Antibody substitutions against a DUF3846 domain-containing protein

An arginine in a loop, just past a strand bearing a glutamate and an aspartate, marks the binding site on this DUF3846 domain-containing protein. A helix with exposed hydrophobic side chains lies nearby. The binder is an antibody Fv.

Target: MRGIKINPADRTITEVDVPNPNKSLQGLYDLIGCDLVQLVELDRGIILCCDEEGKLKPVTGAFTFFGNEELVIAGNAVILGGDASRFGKLHENIASFDMIVQWVAPEDVPEPKITLIPLAEERI

Starting design: VH: EVKLEESGGGLVQPGGSMKLSCATSGFTFEFLNIDWVRQSPEKGLEWVAEIGSIYSDSATYYAESVKGRFTISRDDSKRRVYLQMNTLRAEDTGIYYCTGRILFQPEVDYWGQGTLVTVSA VL: DVVMTQTPLSLPVSLGNQASISCRSSQSLVGLDGNTYPHWYLQKPGQSPKLLIYKSSKRASGVPDRFSGSGSGTDFTLKISRVEAEDLGVYFCSQRLYLPSTFGSGTKLEIK

Predicted structure:
Amino acid sequence: MRGIKINPADRTITEVDVPNPNKSLQGLYDLIGCDLVQLVELDRGIILCCDEEGKLKPVTGAFTFFGNEELVIAGNAVILGGDASRFGKLHENIASFDMIVQWVAPEDVPEPKITLIPLAEERI
Amino acid sequence: EVKLEESGGGLVQPGGSMKLSCATSGFTFEFLNIDWVRQSPEKGLEWVAEIGSIYSDSATYYAESVKGRFTISRDDSKRRVYLQMNTLRAEDTGIYYCTGRILFQPEVDYWGQGTLVTVSA
Amino acid sequence: DVVMTQTPLSLPVSLGNQASISCRSSQSLVGLDGNTYPHWYLQKPGQSPKLLIYKSSKRASGVPDRFSGSGSGTDFTLKISRVEAEDLGVYFCSQRLYLPSTFGSGTKLEIK
Repeated sequence: MRGIKINPADRTITEVDVPNPNKSLQGLYDLIGCDLVQLVELDRGIILCCDEEGKLKPVTGAFTFFGNEELVIAGNAVILGGDASRFGKLHENIASFDMIVQWVAPEDVPEPKITLIPLAEERI
Repeated sequence: EVKLEESGGGLVQPGGSMKLSCATSGFTFEFLNIDWVRQSPEKGLEWVAEIGSIYSDSATYYAESVKGRFTISRDDSKRRVYLQMNTLRAEDTGIYYCTGRILFQPEVDYWGQGTLVTVSA
Repeated sequence: DVVMTQTPLSLPVSLGNQASISCRSSQSLVGLDGNTYPHWYLQKPGQSPKLLIYKSSKRASGVPDRFSGSGSGTDFTLKISRVEAEDLGVYFCSQRLYLPSTFGSGTKLEIK
């Protein structure tokens, strides 16, 4: 399945092939370099896959979209197409992401927030 | 700051043709997704067609009720989107809005003021 | 196609009171990212629809905080904590997670 990989350590954006992402996340784990993937919808049918723990590890590079300081991604990411239920065709090309991706130095990455799980709040 | 203006509506007989235009201003056209949405008393708001931004390969999508009869297109040099409507039917009567969204900015949704299309013998 | 069913179709309310509008989708609007994707629009008399709430609970730019959205999966609610005269019009829920994008039939908010 066609995807777009963002590598902030190298400051590169490349097309990649993601093997069967609807059947196994292993291709995403390999391309991102993680064992827990976070999904973020950037727009209808455009899904960002990134390391859910990326800010908890040593950060070698980071990036954002349109300078959005509320969405800073640490480490590699892969963009796939899809809908509400499954990954699918990505219509966007590399040029769209070259225009909007902004690299963030590792020292400028915001600290991760620790949020209590709602069930923990019930004990209080 | 973003402006959408529809034009080209009017009275047409069943089986006739009409071309709607959506003029855009106030933002980068290359990132603009445009949908046509129509409104009638009988069906309410009904999505008709979509054309993606240049960076989304200008992909087109159509409601089943208009597929094969309507063609959405864009002219990047004129910053316009068009809806060519052929083989018009009475059920195509309504106010046609062009709506705009900037790729990757889901919090922003612009609507024109609409153009009336009446399909009547 | 995803059917969006709104209740009530007409909602008379006194100024300053709370209003609540329900919308139900014929299938889940939860995306792959775990977020929920109904939108809410207001169409004032003689105007085109304007976005109020996107992604279930997020207010569009310039929308007062007396408007709030909530819900999960298939059941969604728009609340207006203190109705003002400028809030009159027809409210629509919608989805565009799936094509075709679809809209509810509308709820007309009326002042008693």

All structures and effects here are computed, not measured, and each effect comes from comparing predicted interfaces. Binder residues are marked heavy or light and numbered sequentially along each chain; all others belong to the target. Each mutant is built on and compared with the working design, the best so far.

Mutant 1. What does heavy N33Y do in CDR-H1? Result: The predicted effect is positive, and this becomes the working design. The asparagine has no stable contact, whereas the longer tyrosine hydrogen-bonds to E92, replacing heavy S56 as its partner. That extra reach probably explains the gain.

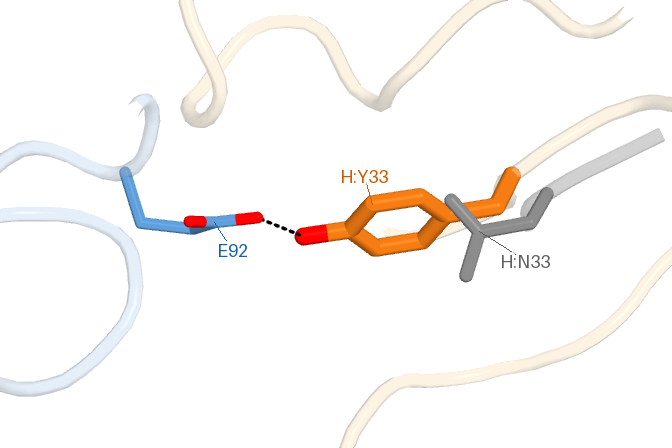
Heavy N33Y beside E92, with the old side chain gray, the new one orange and target residues blue. These views use one predicted model apiece and draw its polar contacts as dashes; the text goes by what most predictions agree on, which may be fewer bonds.

Mutant 2. How does heavy S56A + P106Y, in CDR-H2 and CDR-H3, fare? Result: It comes out ahead in the prediction and is kept. Alanine rests against E92 as serine does. Unlike proline, tyrosine engages the target, lying against L42 and hydrogen-bonding to the backbone of E41 and L42. Light R96 also gains a salt bridge to D43. Neither substitution can be credited separately.

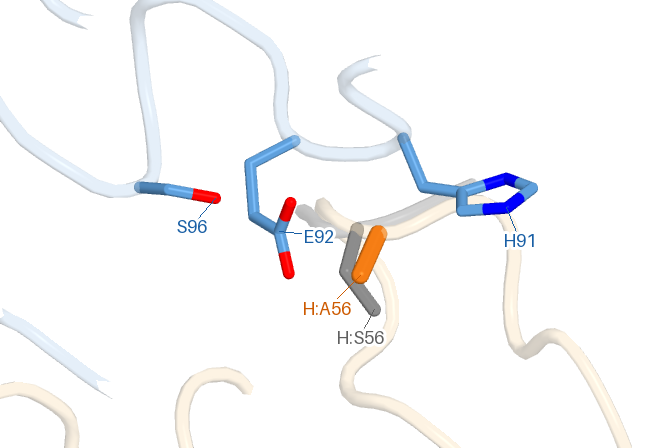
Heavy S56A with H91, E92 and S96.

Mutant 3. What follows from heavy Y55K in CDR-H2? Result: The predicted effect is strongly negative. Lysine still meets A95 and S96 but loses tyrosine's packing and backbone hydrogen bond with N93. The salt bridge from light R96 to D43 also goes. A flexible, charged chain seems a poor replacement for a ring against this helix.

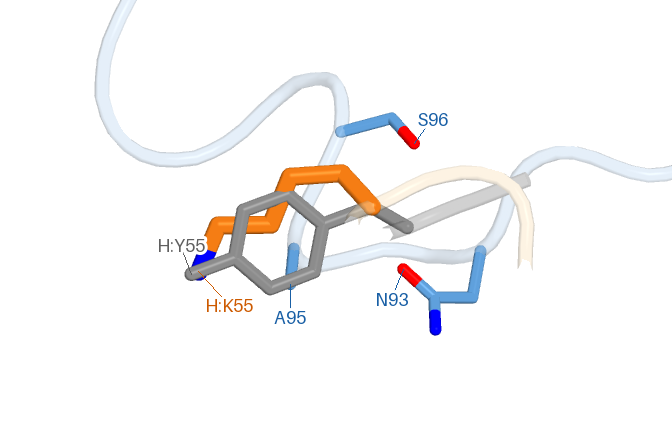
Heavy Y55K with N93, A95 and S96.

Mutant 4. How does heavy Y106R in CDR-H3 compare? Result: It comes out behind in the prediction. Arginine preserves the hydrogen bonds to the E41 and L42 backbone but gives up the packing against L42, and light R96 loses its salt bridge. Hydrogen bonding alone appears insufficient here.

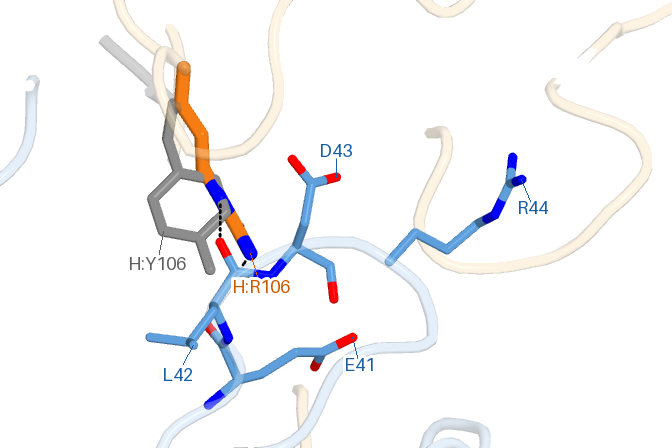
Heavy Y106R with E41, L42, D43 and R44.

Mutant 5. What happens with heavy F31M + light L97H, in CDR-H1 and CDR-L3? Result: The pair comes out ahead in the prediction and is carried forward. Methionine keeps phenylalanine's contact with M99. Histidine trades leucine's packing against A84 for glancing contacts with E41, R44 and A84, while heavy L103 reaches I100. These small shifts do not clearly explain the gain.

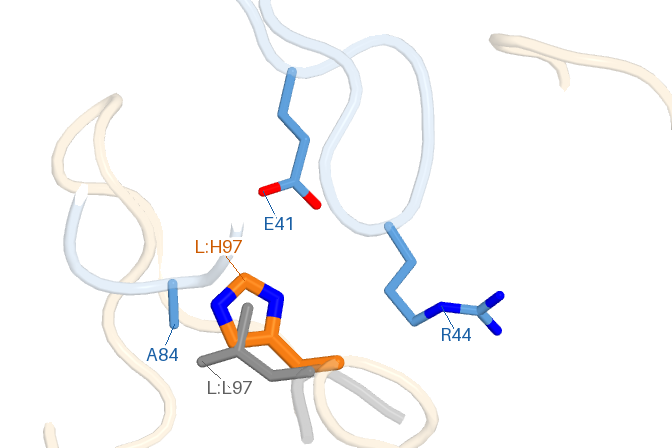
Light L97H with E41, R44 and A84.

Mutant 6. What is the effect of heavy Y55F + L103I, in CDR-H2 and CDR-H3? Result: The predicted effect is positive, so both join the working design. Phenylalanine retains all of tyrosine's contacts with N93, A95, S96 and M99, suggesting that the hydroxyl is dispensable. Isoleucine stays against D43, F97 and I100 but leaves I46. The contacts show no obvious source of improvement.

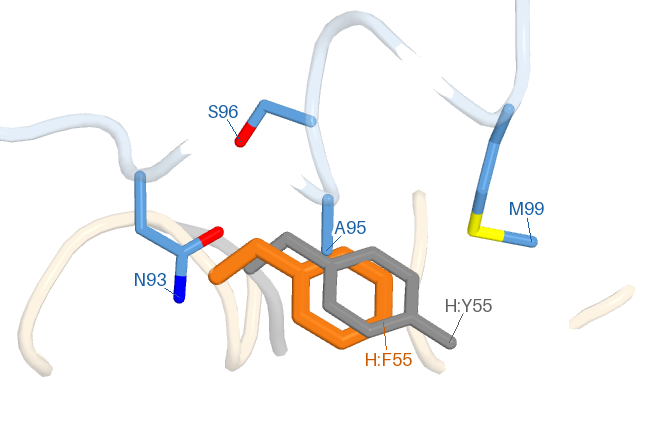
Heavy Y55F with N93, A95, S96 and M99.

Mutant 7. Where does heavy M31F + light S56A, in CDR-H1 and CDR-L2, land? Result: It comes out behind in the prediction. The light-chain position has no stable target contact with either side chain. The restored phenylalanine meets M99 as methionine does, but heavy F55 loses touch with M99, perhaps because the rings compete for space.

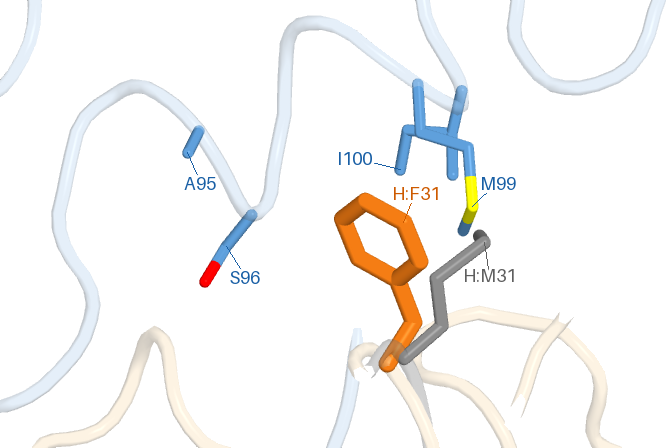
Heavy M31F with A95, S96, M99 and I100.

Mutant 8. What about heavy M31F + light Y98H, in CDR-H1 and CDR-L3? Result: The predicted effect is large and negative. Phenylalanine adds F66 and I100 to its M99 contact, while histidine only grazes A84, where tyrosine sits snugly. Heavy F55 leaves A95 and heavy F104 leaves V40. The new contacts apparently fail to compensate.

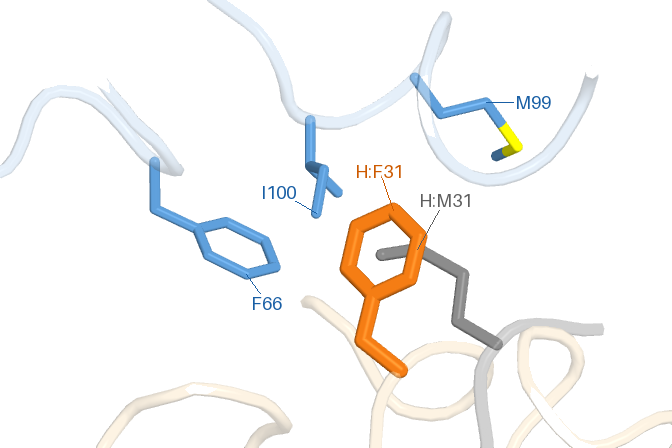
Heavy M31F with F66, M99 and I100.

Mutant 9. How does light G31S + R96G, in CDR-L1 and CDR-L3, perform? Result: The predicted effect is negative. Serine, like the glycine it replaces, merely brushes the target. Removing the arginine removes its salt bridge to D43, a plausible cost, though heavy F104 also loses its backbone hydrogen bond with L42.

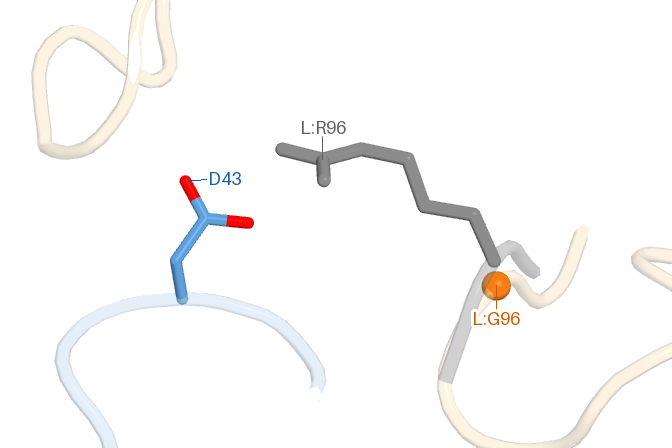
Light R96G with D43.

Mutant 10. What comes of heavy S53R + light D33V, in CDR-H2 and CDR-L1? Result: This mutant comes out far behind in the prediction. Serine scarcely reaches S96, whereas arginine hydrogen-bonds to it and forms a salt bridge with E92. Valine stays against L39, V40 and E41 and removes a like-charge pairing with E41, but loses aspartate's hydrogen bond to that residue's backbone. The lost bond may matter, or the bulky arginine may disturb its neighbours.

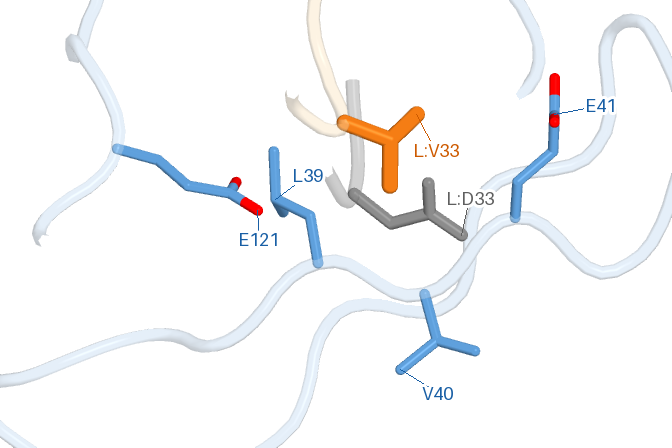
Light D33V with L39, V40, E41 and E121.

Mutant 11. What does heavy F55L + A59L do in CDR-H2? Result: It comes out behind in the prediction. Heavy L55 keeps the backbone hydrogen bonds and helix contacts but no longer lies against N93, possibly for lack of a broad ring. Heavy L59 meets H91 just as alanine does, while heavy Y61 loses its hydrogen bond to H91.

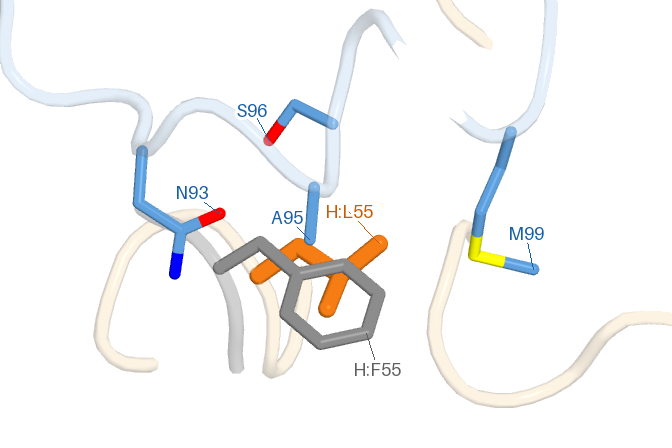
Heavy F55L with N93, A95, S96 and M99.

Mutant 12. How does heavy I103P + Y106A in CDR-H3 fare? Result: The predicted effect is strongly negative. Proline keeps only D43, abandoning F97 and I100. Alanine loses tyrosine's contact with L42 and its hydrogen bond to the D43 backbone. Between them, heavy F104 shifts from V40 and F65 toward I46 and F97, suggesting that the loop settles differently.

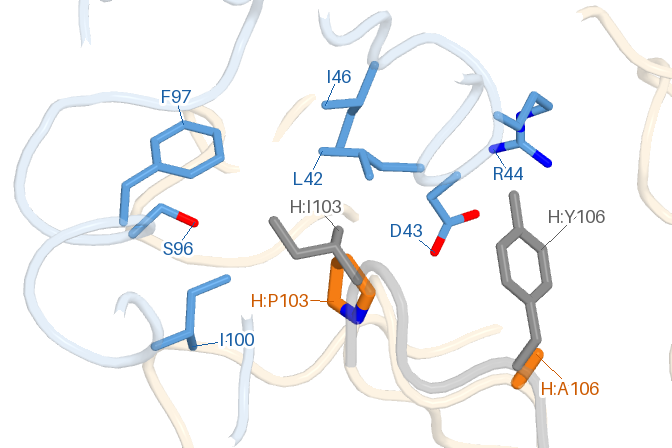
Heavy I103P + Y106A with L42, D43, R44, I46, F97 and I100.

Mutant 13. What follows from heavy F55T + Q105V, in CDR-H2 and CDR-H3? Result: The pair comes out behind in the prediction. Threonine adds a hydrogen bond to S96 but loses the ring's packing against N93 and M99. Valine only skims F66, which glutamine rests against, and heavy I102 also leaves F66. Reduced coverage at either patch could be responsible.

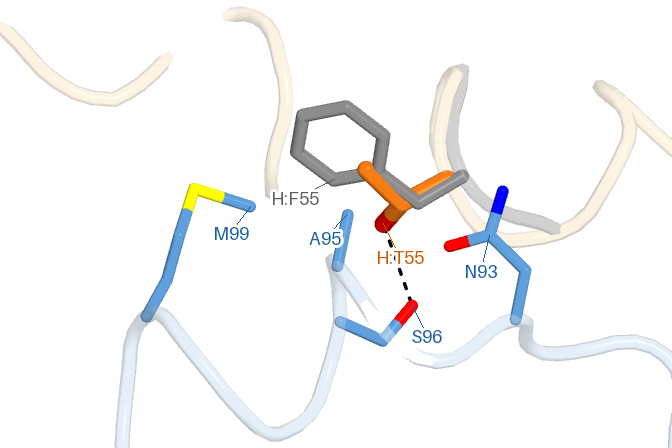
Heavy F55T with N93, A95, S96 and M99.

Mutant 14. What happens with heavy F55L + R101H, in CDR-H2 and CDR-H3? Result: The predicted effect is negative. Leucine keeps the backbone hydrogen bonds but no longer covers N93 or M99. Histidine, shorter and mostly neutral, avoids arginine's like-charge approach to R44 but forfeits the salt bridge to D43. Either loss could account for the drop.

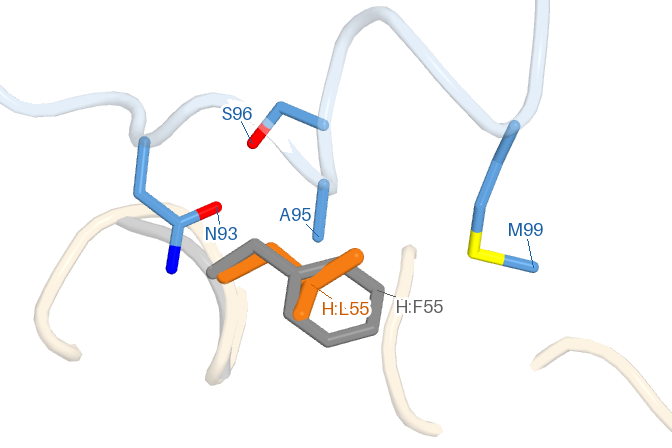
Heavy F55L with N93, A95, S96 and M99.

Mutant 15. How does heavy M31F + Y106F, in CDR-H1 and CDR-H3, compare? Result: It comes out behind in the prediction. Heavy F31 adds I100 to the M99 contact. Heavy F106 still lies against L42 but, lacking a hydroxyl, loses the hydrogen bond to the D43 backbone. That bond may help, although the pairing leaves its share unknown.

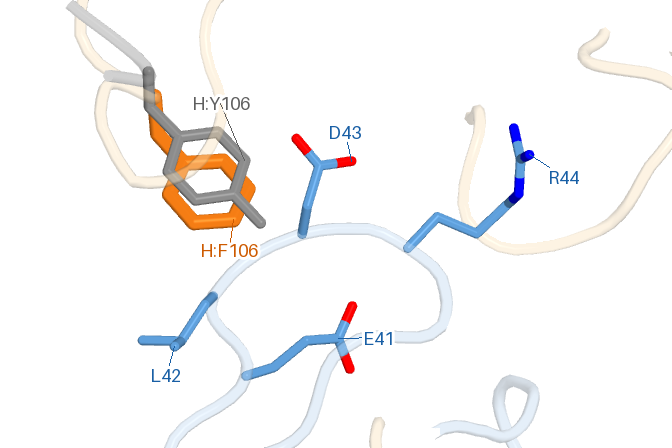
Heavy Y106F with E41, L42, D43 and R44.

Mutant 16. What does heavy M31F do by itself? Result: It comes out far behind in the prediction. Both side chains meet M99, but heavy F55 loses that contact, and heavy F104 loses V40 and its backbone bond with L42 while gaining others. Flexible methionine may fit its surroundings better. This substitution could therefore explain the setbacks in mutants 7, 8 and 15.

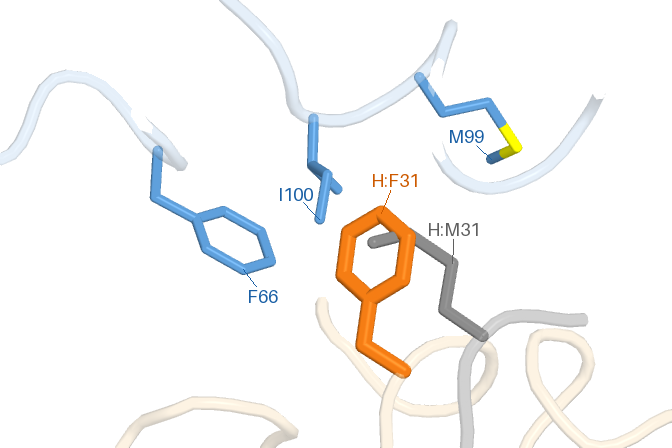
Heavy M31F with F66, M99 and I100.

Mutant 17. What is the effect of heavy E50Q + light D33M, in CDR-H2 and CDR-L1? Result: The predicted effect is large and negative. Glutamine reduces the salt bridge with R44 to a hydrogen bond. Methionine swaps V40 for I47 and, like valine earlier, loses the hydrogen bond to the E41 backbone. Both acidic side chains may be useful, but neither is tested alone.

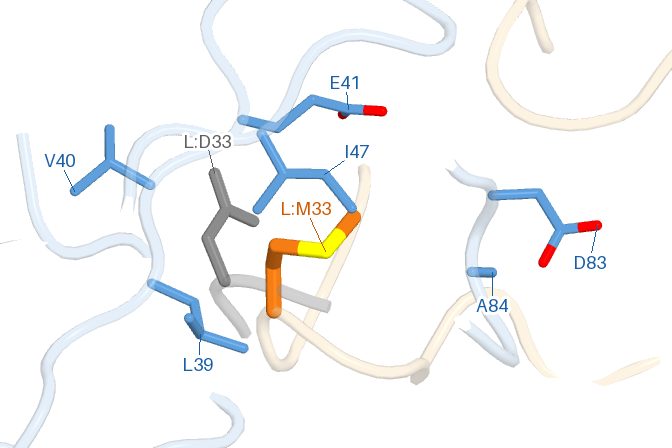
Light D33M with L39, V40, E41, I47, D83 and A84.

The best design overall is mutant 6, carrying heavy F31M + N33Y + Y55F + S56A + L103I + P106Y and light L97H. It comes out far ahead of the start in the prediction, with a confidently modelled interface.

Final design: VH: EVKLEESGGGLVQPGGSMKLSCATSGFTFEMLYIDWVRQSPEKGLEWVAEIGSIFADSATYYAESVKGRFTISRDDSKRRVYLQMNTLRAEDTGIYYCTGRIIFQYEVDYWGQGTLVTVSA VL: DVVMTQTPLSLPVSLGNQASISCRSSQSLVGLDGNTYPHWYLQKPGQSPKLLIYKSSKRASGVPDRFSGSGSGTDFTLKISRVEAEDLGVYFCSQRHYLPSTFGSGTKLEIK

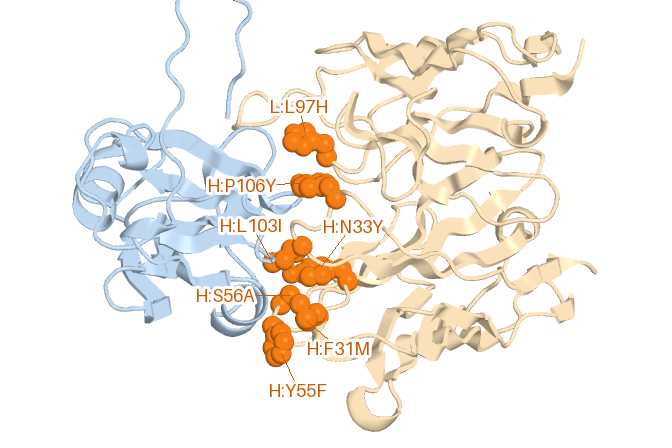
The final complex, with the target pale blue, the binder pale orange and side chains that differ from the start as orange spheres.

Along the target's helix and the loop before it, the predictions favor methionine at heavy 31 against M99, tyrosine at heavy 33 bonding to E92, and an aromatic ring at heavy 55 covering N93, A95, S96 and M99. In CDR-H3, they favor hydrophobic heavy I103 and F104 against F97, I100, V40 and L42, with heavy Y106 supplying both packing and a hydrogen bond to the target's backbone.

With less certainty, since the evidence comes from paired substitutions, they favor keeping heavy E50 opposite R44, heavy R101 and light R96 opposite D43, and light D33 at the E41 backbone. The clearest choices to avoid are phenylalanine at heavy 31, lysine at heavy 55 and arginine at heavy 106. Mutants that shrink the hydrophobic CDR-H3 side chains or remove those charges also come out behind in the predictions.